Nanobody mutations against a Streptococcus ABC transporter

A histidine stands among glutamates and hydrophobic side chains on a helical surface of the target, an ABC transporter from Streptococcus, or possibly one domain of it. The binder is a nanobody that covers this surface. All structures and binding changes here are computed predictions, not observations.

Target sequence: MMNSSMKEIFLEEIDHLLSIIDKYNIKNIGPQVDELHILKEYVNTNKEMSLRDKLTIYQALFPPHGGLSDIYYWNNDIEIRKQTNETIAELTMIIANYLLER

Starting binder: QVQLVESGGGLVQAGGSLRLSCAASGFTGKIVSMAWFRRAPGKEREFVAAINVGDGSTFYTDSVKGRFTISRDHAKNTVSLQMNSLRPEDTAVYYCAALTLDSVTGLVSWYWGQGTRVTVSA

Structure prediction before any mutation:
């Protein structure tokens, strides 16, 4: 169970990923964006999620093909490309850990 | 071995400024975010500000936006909180926090400092 202090940072990590998706116009993840907002609602309202709920959200965010795992941002500037993609990967891993209870 | 040590707290008049610092040491995982929380007398600990170590993105609770600035000194592995236009309601013990991620195992861990006291007099 996430305590109230961890809740706010986790919400900020989700919002950070959403802001990157919007800022760079990342395409073909509309269902995942919707699911991220659902996850935020559960966390923000302190609604206890069953293991089934977490796995349902996980499968929607991380399907076998596509989803958050396939996000890749291209930029001609190698440093911006590396930094942005590393940040995306770290944010998605944090979200995955929460849903898989790792 | 893992330590977060806050400094820079003290007594200040309303309208004044104060700069807090947090030094991180002994970490084996990657620090992904650093944050400041505060606990006012008789209240629960609340989020103040956070900074993402990778891209430098910052986040603030509404009551401090425009007055507080979180920043990071990469060379010294420190995070700072510049607190301007201080108000009596900013009186609290301020805590540094760090979120770490082990990219191999996926383990996420949280670490907390002991806190530094800030008192803002009217």
């Amino acid at each position: 169970m996430m305590n109230s202090s961890m809740k706010e940072i986790f919400l900020e990590e989700i919002d950070h990923l959403l802001s990157i998706i919007d800022k760079y116009n990342i395409k073909n993840i509309g269902p995942q964006v919707d699911e991220l907002h659902i996850l935020k609602e559960y966390v923000n309202t302190n609604k206890e999620m069953s293991l089934r709920d977490k796995l349902t959200i996980y499968q929607a965010l991380f399907p076998p093909h596509g989803g958050l795992s396939d996000i890749y941002y291209w930029n001609n500037d190698i440093e911006i490309r590396k930094q942005t993609n590393e940040t995306i990967a770290e944010l998605t891993m944090i979200i995955a850990n929460y849903l898989l209870e790792r | 071995q893992v330590q977060l040590v806050e400094s820079g707290g003290g007594l200040v008049q309303a309208g004044g400024s104060l700069r807090l610092s947090c030094a991180a040491s002994g970490f084996t995982g990657k620090i992904v975010s650093m944050a400041w929380f505060r606990r006012a007398p008789g209240k629960e600990r609340e989020f103040v500000a956070a900074i993402n170590v990778g891209d430098g993105s910052t986040f603030y609770t509404d009551s401090v936006k425009g007055r507080f600035t979180i920043s990071r000194d990469h060379a010294k592995n420190t995070v700072s909180l510049q607190m301007n236009s201080l108000r009596p309601e900013d009186t609290a013990v301020y805590y540094c926090a760090a979120l770490t991620l082990d990219s191999v195992t996926g383990l996420v861990s949280w670490y907390w400092g002991q806190g530094t006291r800030v008192t803002v007099s009217a």

Numbering runs sequentially along each chain and follows no antibody scheme. Every mutation is in the binder, whose binding loops are CDR1, CDR2 and CDR3.

1. N52 in CDR2 rests against target H16. Is N52I predicted to be a downgrade from the starting design? Result: Yes, a downgrade. The binder cannot be placed with confidence, so no contacts explain the loss. Isoleucine seems to suit the loop poorly as it stands, and N52 stays.

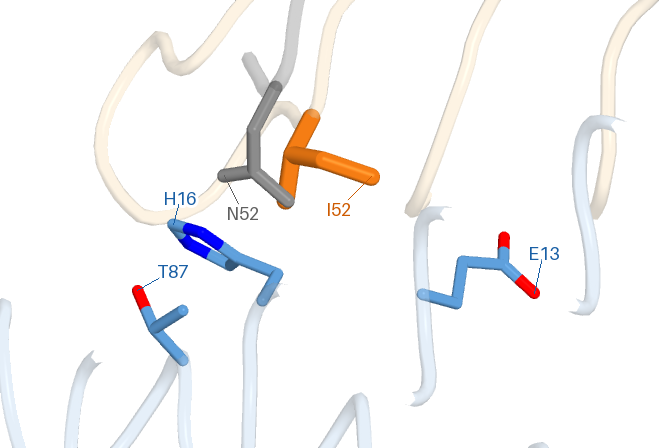
N52I near target E13, H16 and T87, with the old side chain gray, the new one orange and target residues blue. Here and below, any dashes link polar atoms that lie close in one sampled model; the description keeps to bonds found in a majority of the models.

2. S57 in CDR2 touches and hydrogen-bonds to target H16. What is the predicted net effect of S57Y on binding? Result: A large gain, and S57Y is carried forward. Tyrosine lies against H16 without the hydrogen bond, while binder F59 loses its contact with that histidine. A broad aromatic ring probably covers H16 better than serine can.

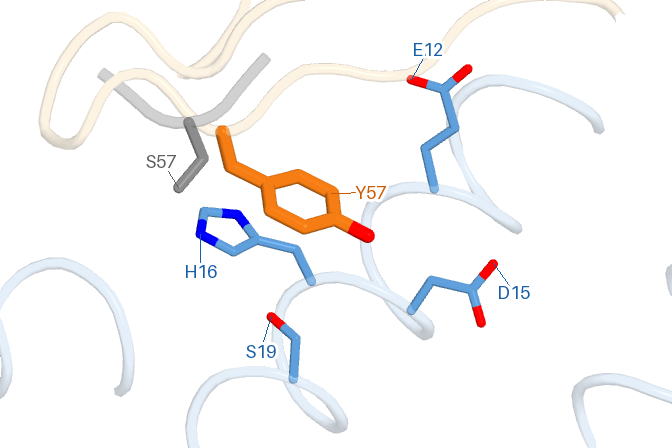
S57Y with target E12, D15, H16 and S19.

3. W110 in CDR3 sits against target M6 and I9. True or false: with W110F, predicted binding falls below that of the best design so far. Result: False; it is about the same, and W110 stays. Phenylalanine keeps both contacts, and binder Y57 also reaches target S19. The smaller ring appears sufficient for this hydrophobic patch.

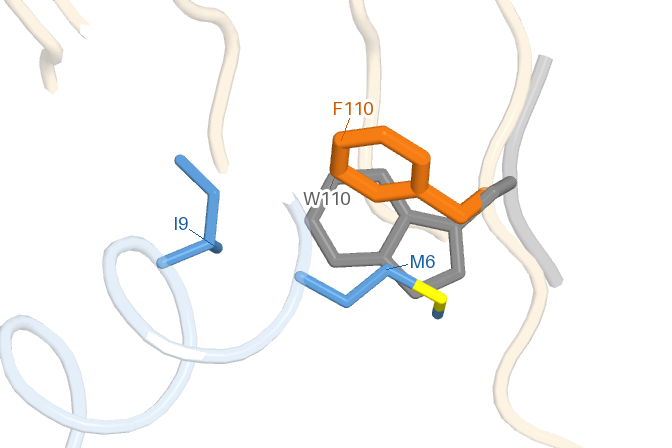
W110F with target M6 and I9.

4. G106 in CDR3 makes a backbone hydrogen bond to target N97. Would G106R be expected to bind more weakly than the best design so far, or more strongly? Result: More strongly, so it is kept. Arginine retains the bond and leans on target M93. Binder L107 now meets target R102, and binder V108 gains a backbone hydrogen bond to N97. No salt bridge appears, so the benefit may come from added packing and a better seated loop.

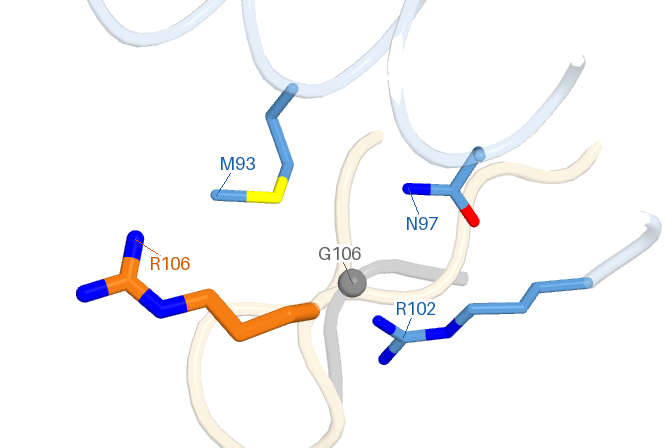
G106R with target M93, N97 and R102.

5. L101 in CDR3 contacts target E90 and M93. Should L101R count as a predicted downgrade? Result: Yes, and L101 stays. Arginine only grazes those residues, despite the opposite charge of E90. Binder V32 and V108 lose contact with target I94, and binder S33 loses its hydrogen bond to target E13. New contacts elsewhere, with target M6, E8 and Q83, apparently cannot make up for the disturbed packing.

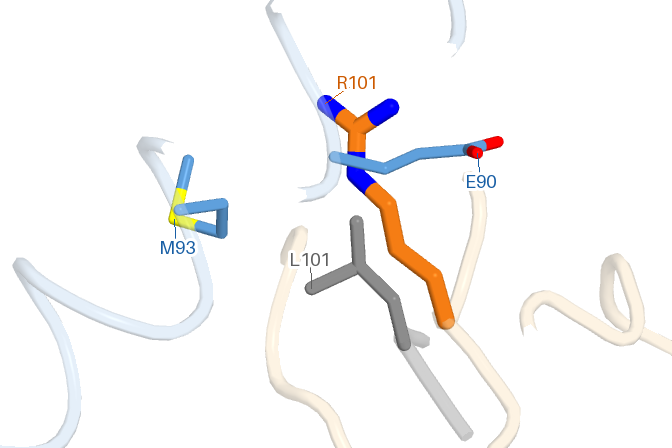
L101R with target E90 and M93.

6. Y57 in CDR2 lies against target H16. What does Y57M do to predicted binding overall? Result: A net loss, so Y57 stays. Methionine touches both H16 and target S19, and binder G54 gains a backbone hydrogen bond to target Q83. The contacts alone do not explain the loss, but a flexible chain may match the histidine less well than a flat ring does.

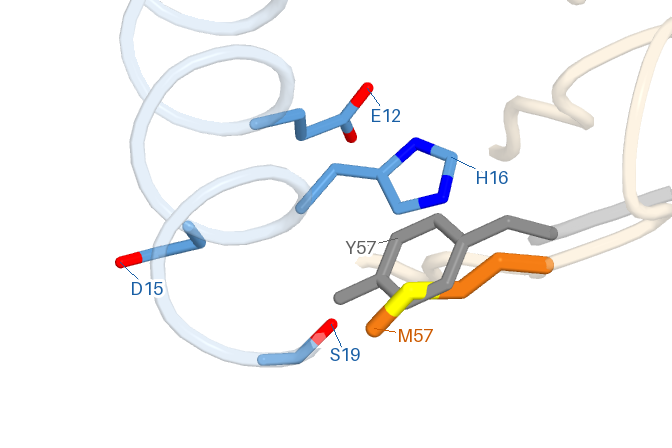
Y57M with target E12, D15, H16 and S19.

7. D55 in CDR2 hydrogen-bonds to target H16. True or false: D55V is predicted to bind less well than the best design so far. Result: True, far less well, and D55 stays. No reliable arrangement of the complex emerges. Valine's side chain cannot form hydrogen bonds, so losing the link to H16 is a plausible cause.

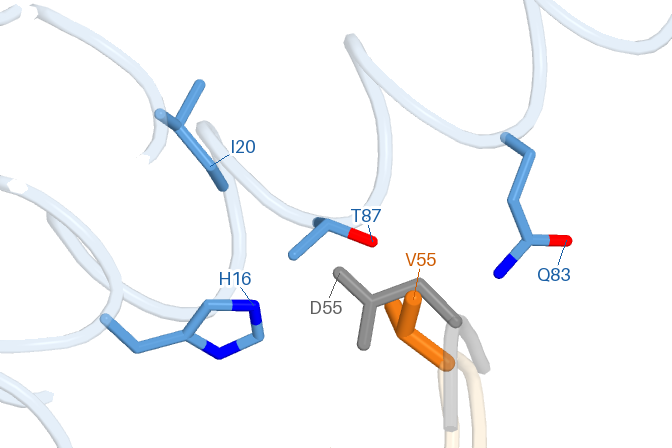
D55V with target H16, I20, Q83 and T87.

8. D55N replaces the same partner of target H16 with a neutral amide of similar size. Would modelled binding be weaker or stronger? Result: Much weaker, and D55 stays. The binder's placement is again uncertain. Asparagine can form hydrogen bonds, which suggests that polarity is not enough and that aspartate's charged carboxylate matters.

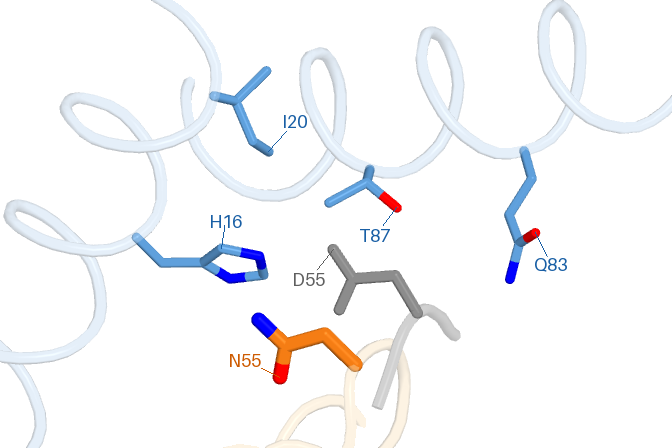
D55N with target H16, I20, Q83 and T87.

9. G54 in CDR2 only brushes target Q83. Is G54K a predicted step down from the best design so far? Result: No, essentially a lateral move, and it is not kept. Lysine lies along target Q83, E86 and T87 and forms salt bridges with E86 and E90. Binder K30, however, loses its salt bridge to E86 and its packing against E90. The two lysines may compete for one acidic patch.

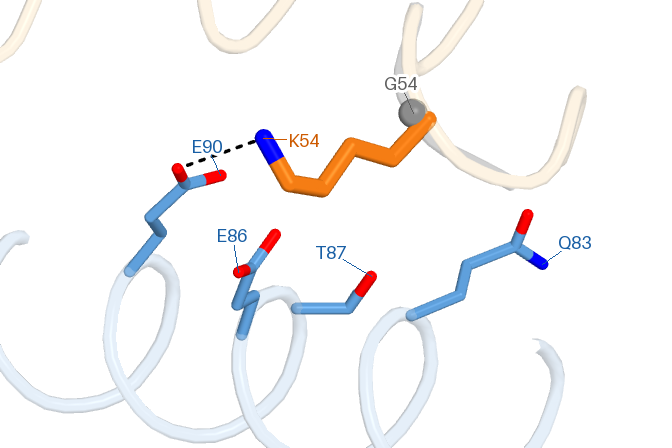
G54K with target Q83, E86, T87 and E90.

10. D55G removes the CDR2 side chain that hydrogen-bonds to target H16. What is the net effect on computed binding? Result: A large loss, and D55 stays. The modelled complex is too uncertain to interpret. Since glycine adds no bulk, the missing carboxylate is a likelier cause than crowding, though a looser loop could contribute.

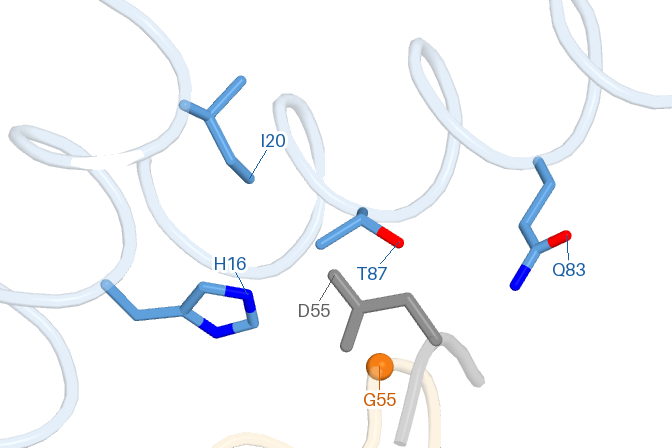
D55G with target H16, I20, Q83 and T87.

11. V32 in CDR1 rests on target E90 and I94. True or false: V32N weakens predicted binding. Result: False; it is expected to bind about as well, and V32 stays. Asparagine gives up that packing for a hydrogen bond to E90, while binder F37 picks up target M6. The exchange seems roughly even.

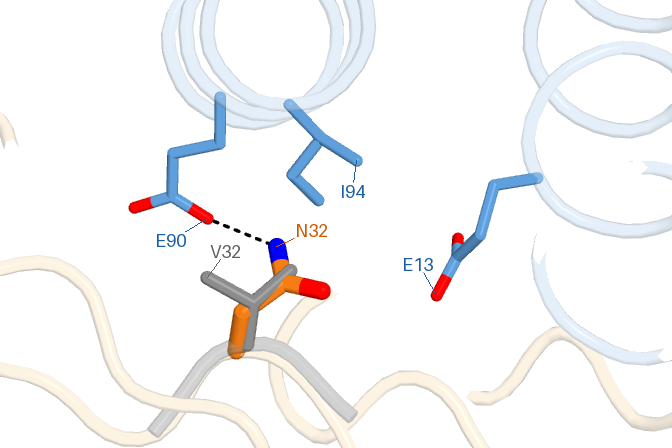
V32N with target E13, E90 and I94.

12. G54 in CDR2 still makes only glancing contact with target Q83. Would G54S make predicted binding weaker or stronger? Result: Stronger, and G54S is carried forward. Serine hydrogen-bonds to target E90 and makes a backbone hydrogen bond to Q83. Binder D55 now touches Q83, and binder F37 and T61 engage target M6 and E8 respectively, though binder V32 loses target I94. A small hydroxyl group probably adds bonding without displacing binder K30 as lysine appears to.

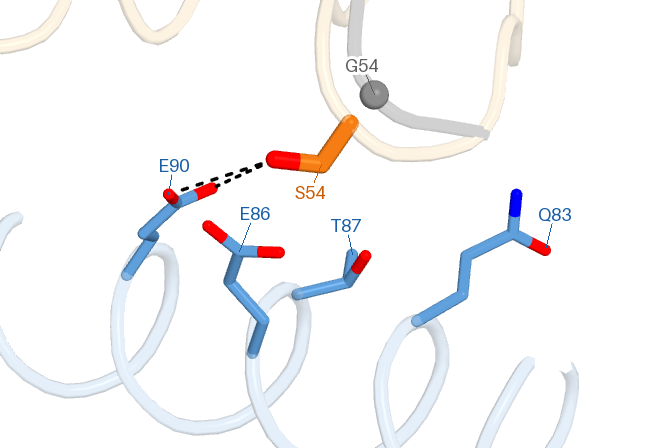
G54S with target Q83, E86, T87 and E90.

13. N52 rests against target H16, in a CDR2 that now carries S54 and Y57. Is N52I a predicted downgrade in this setting? Result: No, an upgrade, and it is kept. Isoleucine itself only skims target H16, T87 and L91. Binder S54 gains contact with target E86 and a hydrogen bond to T87, and binder F59 reaches target E13, while binder K30 loses its packing against target E90. The contrast with design 1 suggests that the intervening mutations let isoleucine help seat the loop, though none can be singled out.

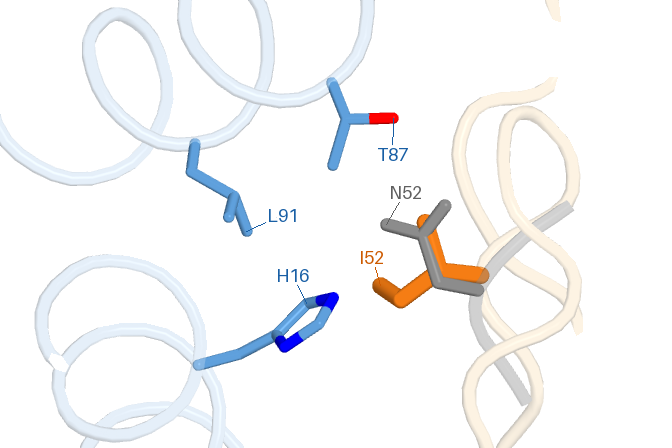
N52I with target H16, T87 and L91.

14. D55 in CDR2 now touches target Q83 and T87 as well as hydrogen-bonding to H16. What net change in binding is predicted for D55R? Result: A large loss, and D55 stays. The binder has no dependable position on the target. Arginine reverses the charge and adds bulk, but the simplest inference across all the replacements here is that the carboxylate is needed.

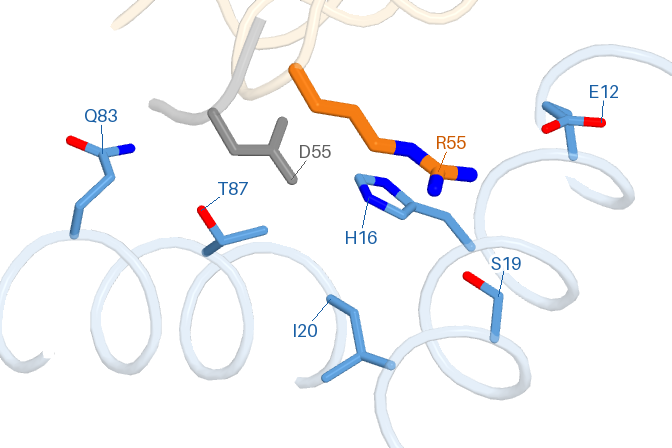
D55R with target E12, H16, S19, I20, Q83 and T87.

15. L99 in CDR3 sits against target I94. True or false: L99W is expected to bind less well than the best design so far. Result: True, and L99 stays. Tryptophan keeps I94 and extends to target I9 and E13, but binder W110 loses its contact with I9. The large ring may be crowding a neighbour that already serves that patch.

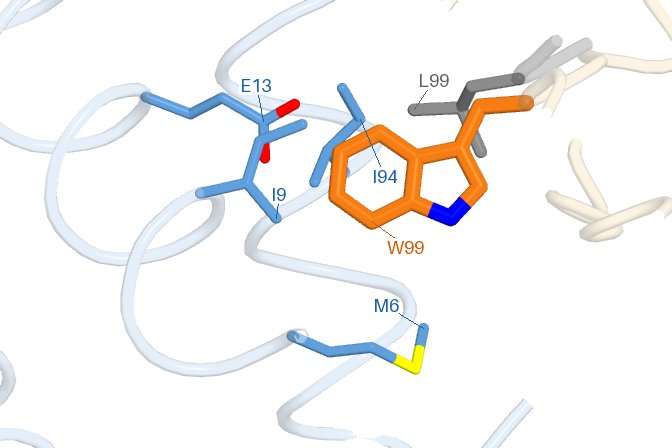
L99W with target M6, I9, E13 and I94.

16. F59 in CDR2 spans target I9, E12 and E13. Would F59L be predicted to bind more weakly or more strongly? Result: More weakly, and F59 stays. Leucine keeps only E12, although binder L101 gains contact with target E90. The smaller side chain probably cannot cover as much of the helix.

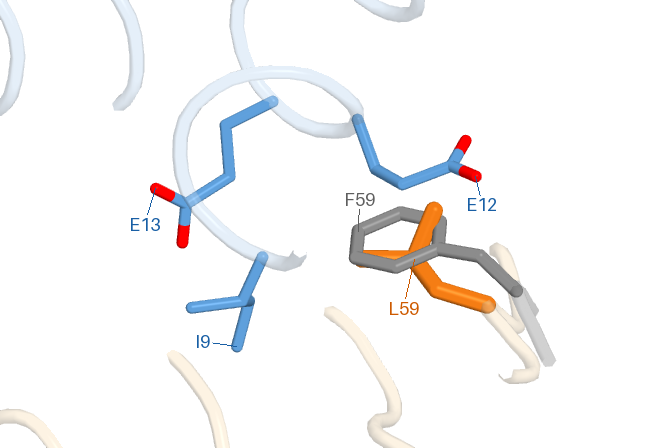
F59L with target I9, E12 and E13.

The best design overall is N52I+G54S+S57Y+G106R. It is predicted to bind far better than the start, with a confidently modelled interface.

Final binder: QVQLVESGGGLVQAGGSLRLSCAASGFTGKIVSMAWFRRAPGKEREFVAAIIVSDGYTFYTDSVKGRFTISRDHAKNTVSLQMNSLRPEDTAVYYCAALTLDSVTRLVSWYWGQGTRVTVSA

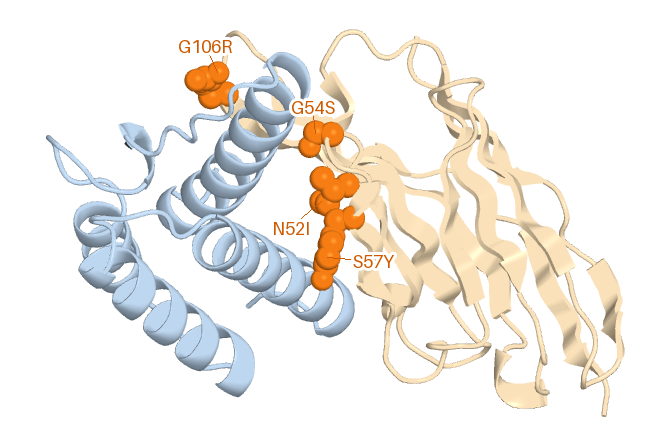
The final complex, with the target pale blue, the binder pale orange and the side chains that differ from the start as orange spheres.

What does this target want from a binder? Around target H16, the predictions favor an aspartate at binder position 55 for hydrogen bonding and an aromatic tyrosine at 57 for packing. Nearby, they favor a small polar serine at 54, bonding to target Q83, T87 and E90, and a phenylalanine at 59, spanning target I9, E12 and E13. Isoleucine at 52 is favored with the other kept mutations present, but not in the starting design.

In CDR3, the predictions favor leucines at 99 and 101 against target I94 and M93, and an arginine at 106 that reaches M93 while the loop keeps its backbone hydrogen bonds to target N97. Tryptophan and phenylalanine serve about equally at 110 against target M6 and I9, and position 32 in CDR1 accepts valine or asparagine.

Above all, the predictions argue against replacing binder D55. They also disfavor giving up the rings at 57 and 59 or enlarging 99 to tryptophan. Positive charge near the target's glutamates is no sure gain: arginine at 101 weakens predicted binding, and lysine at 54 leaves it about unchanged.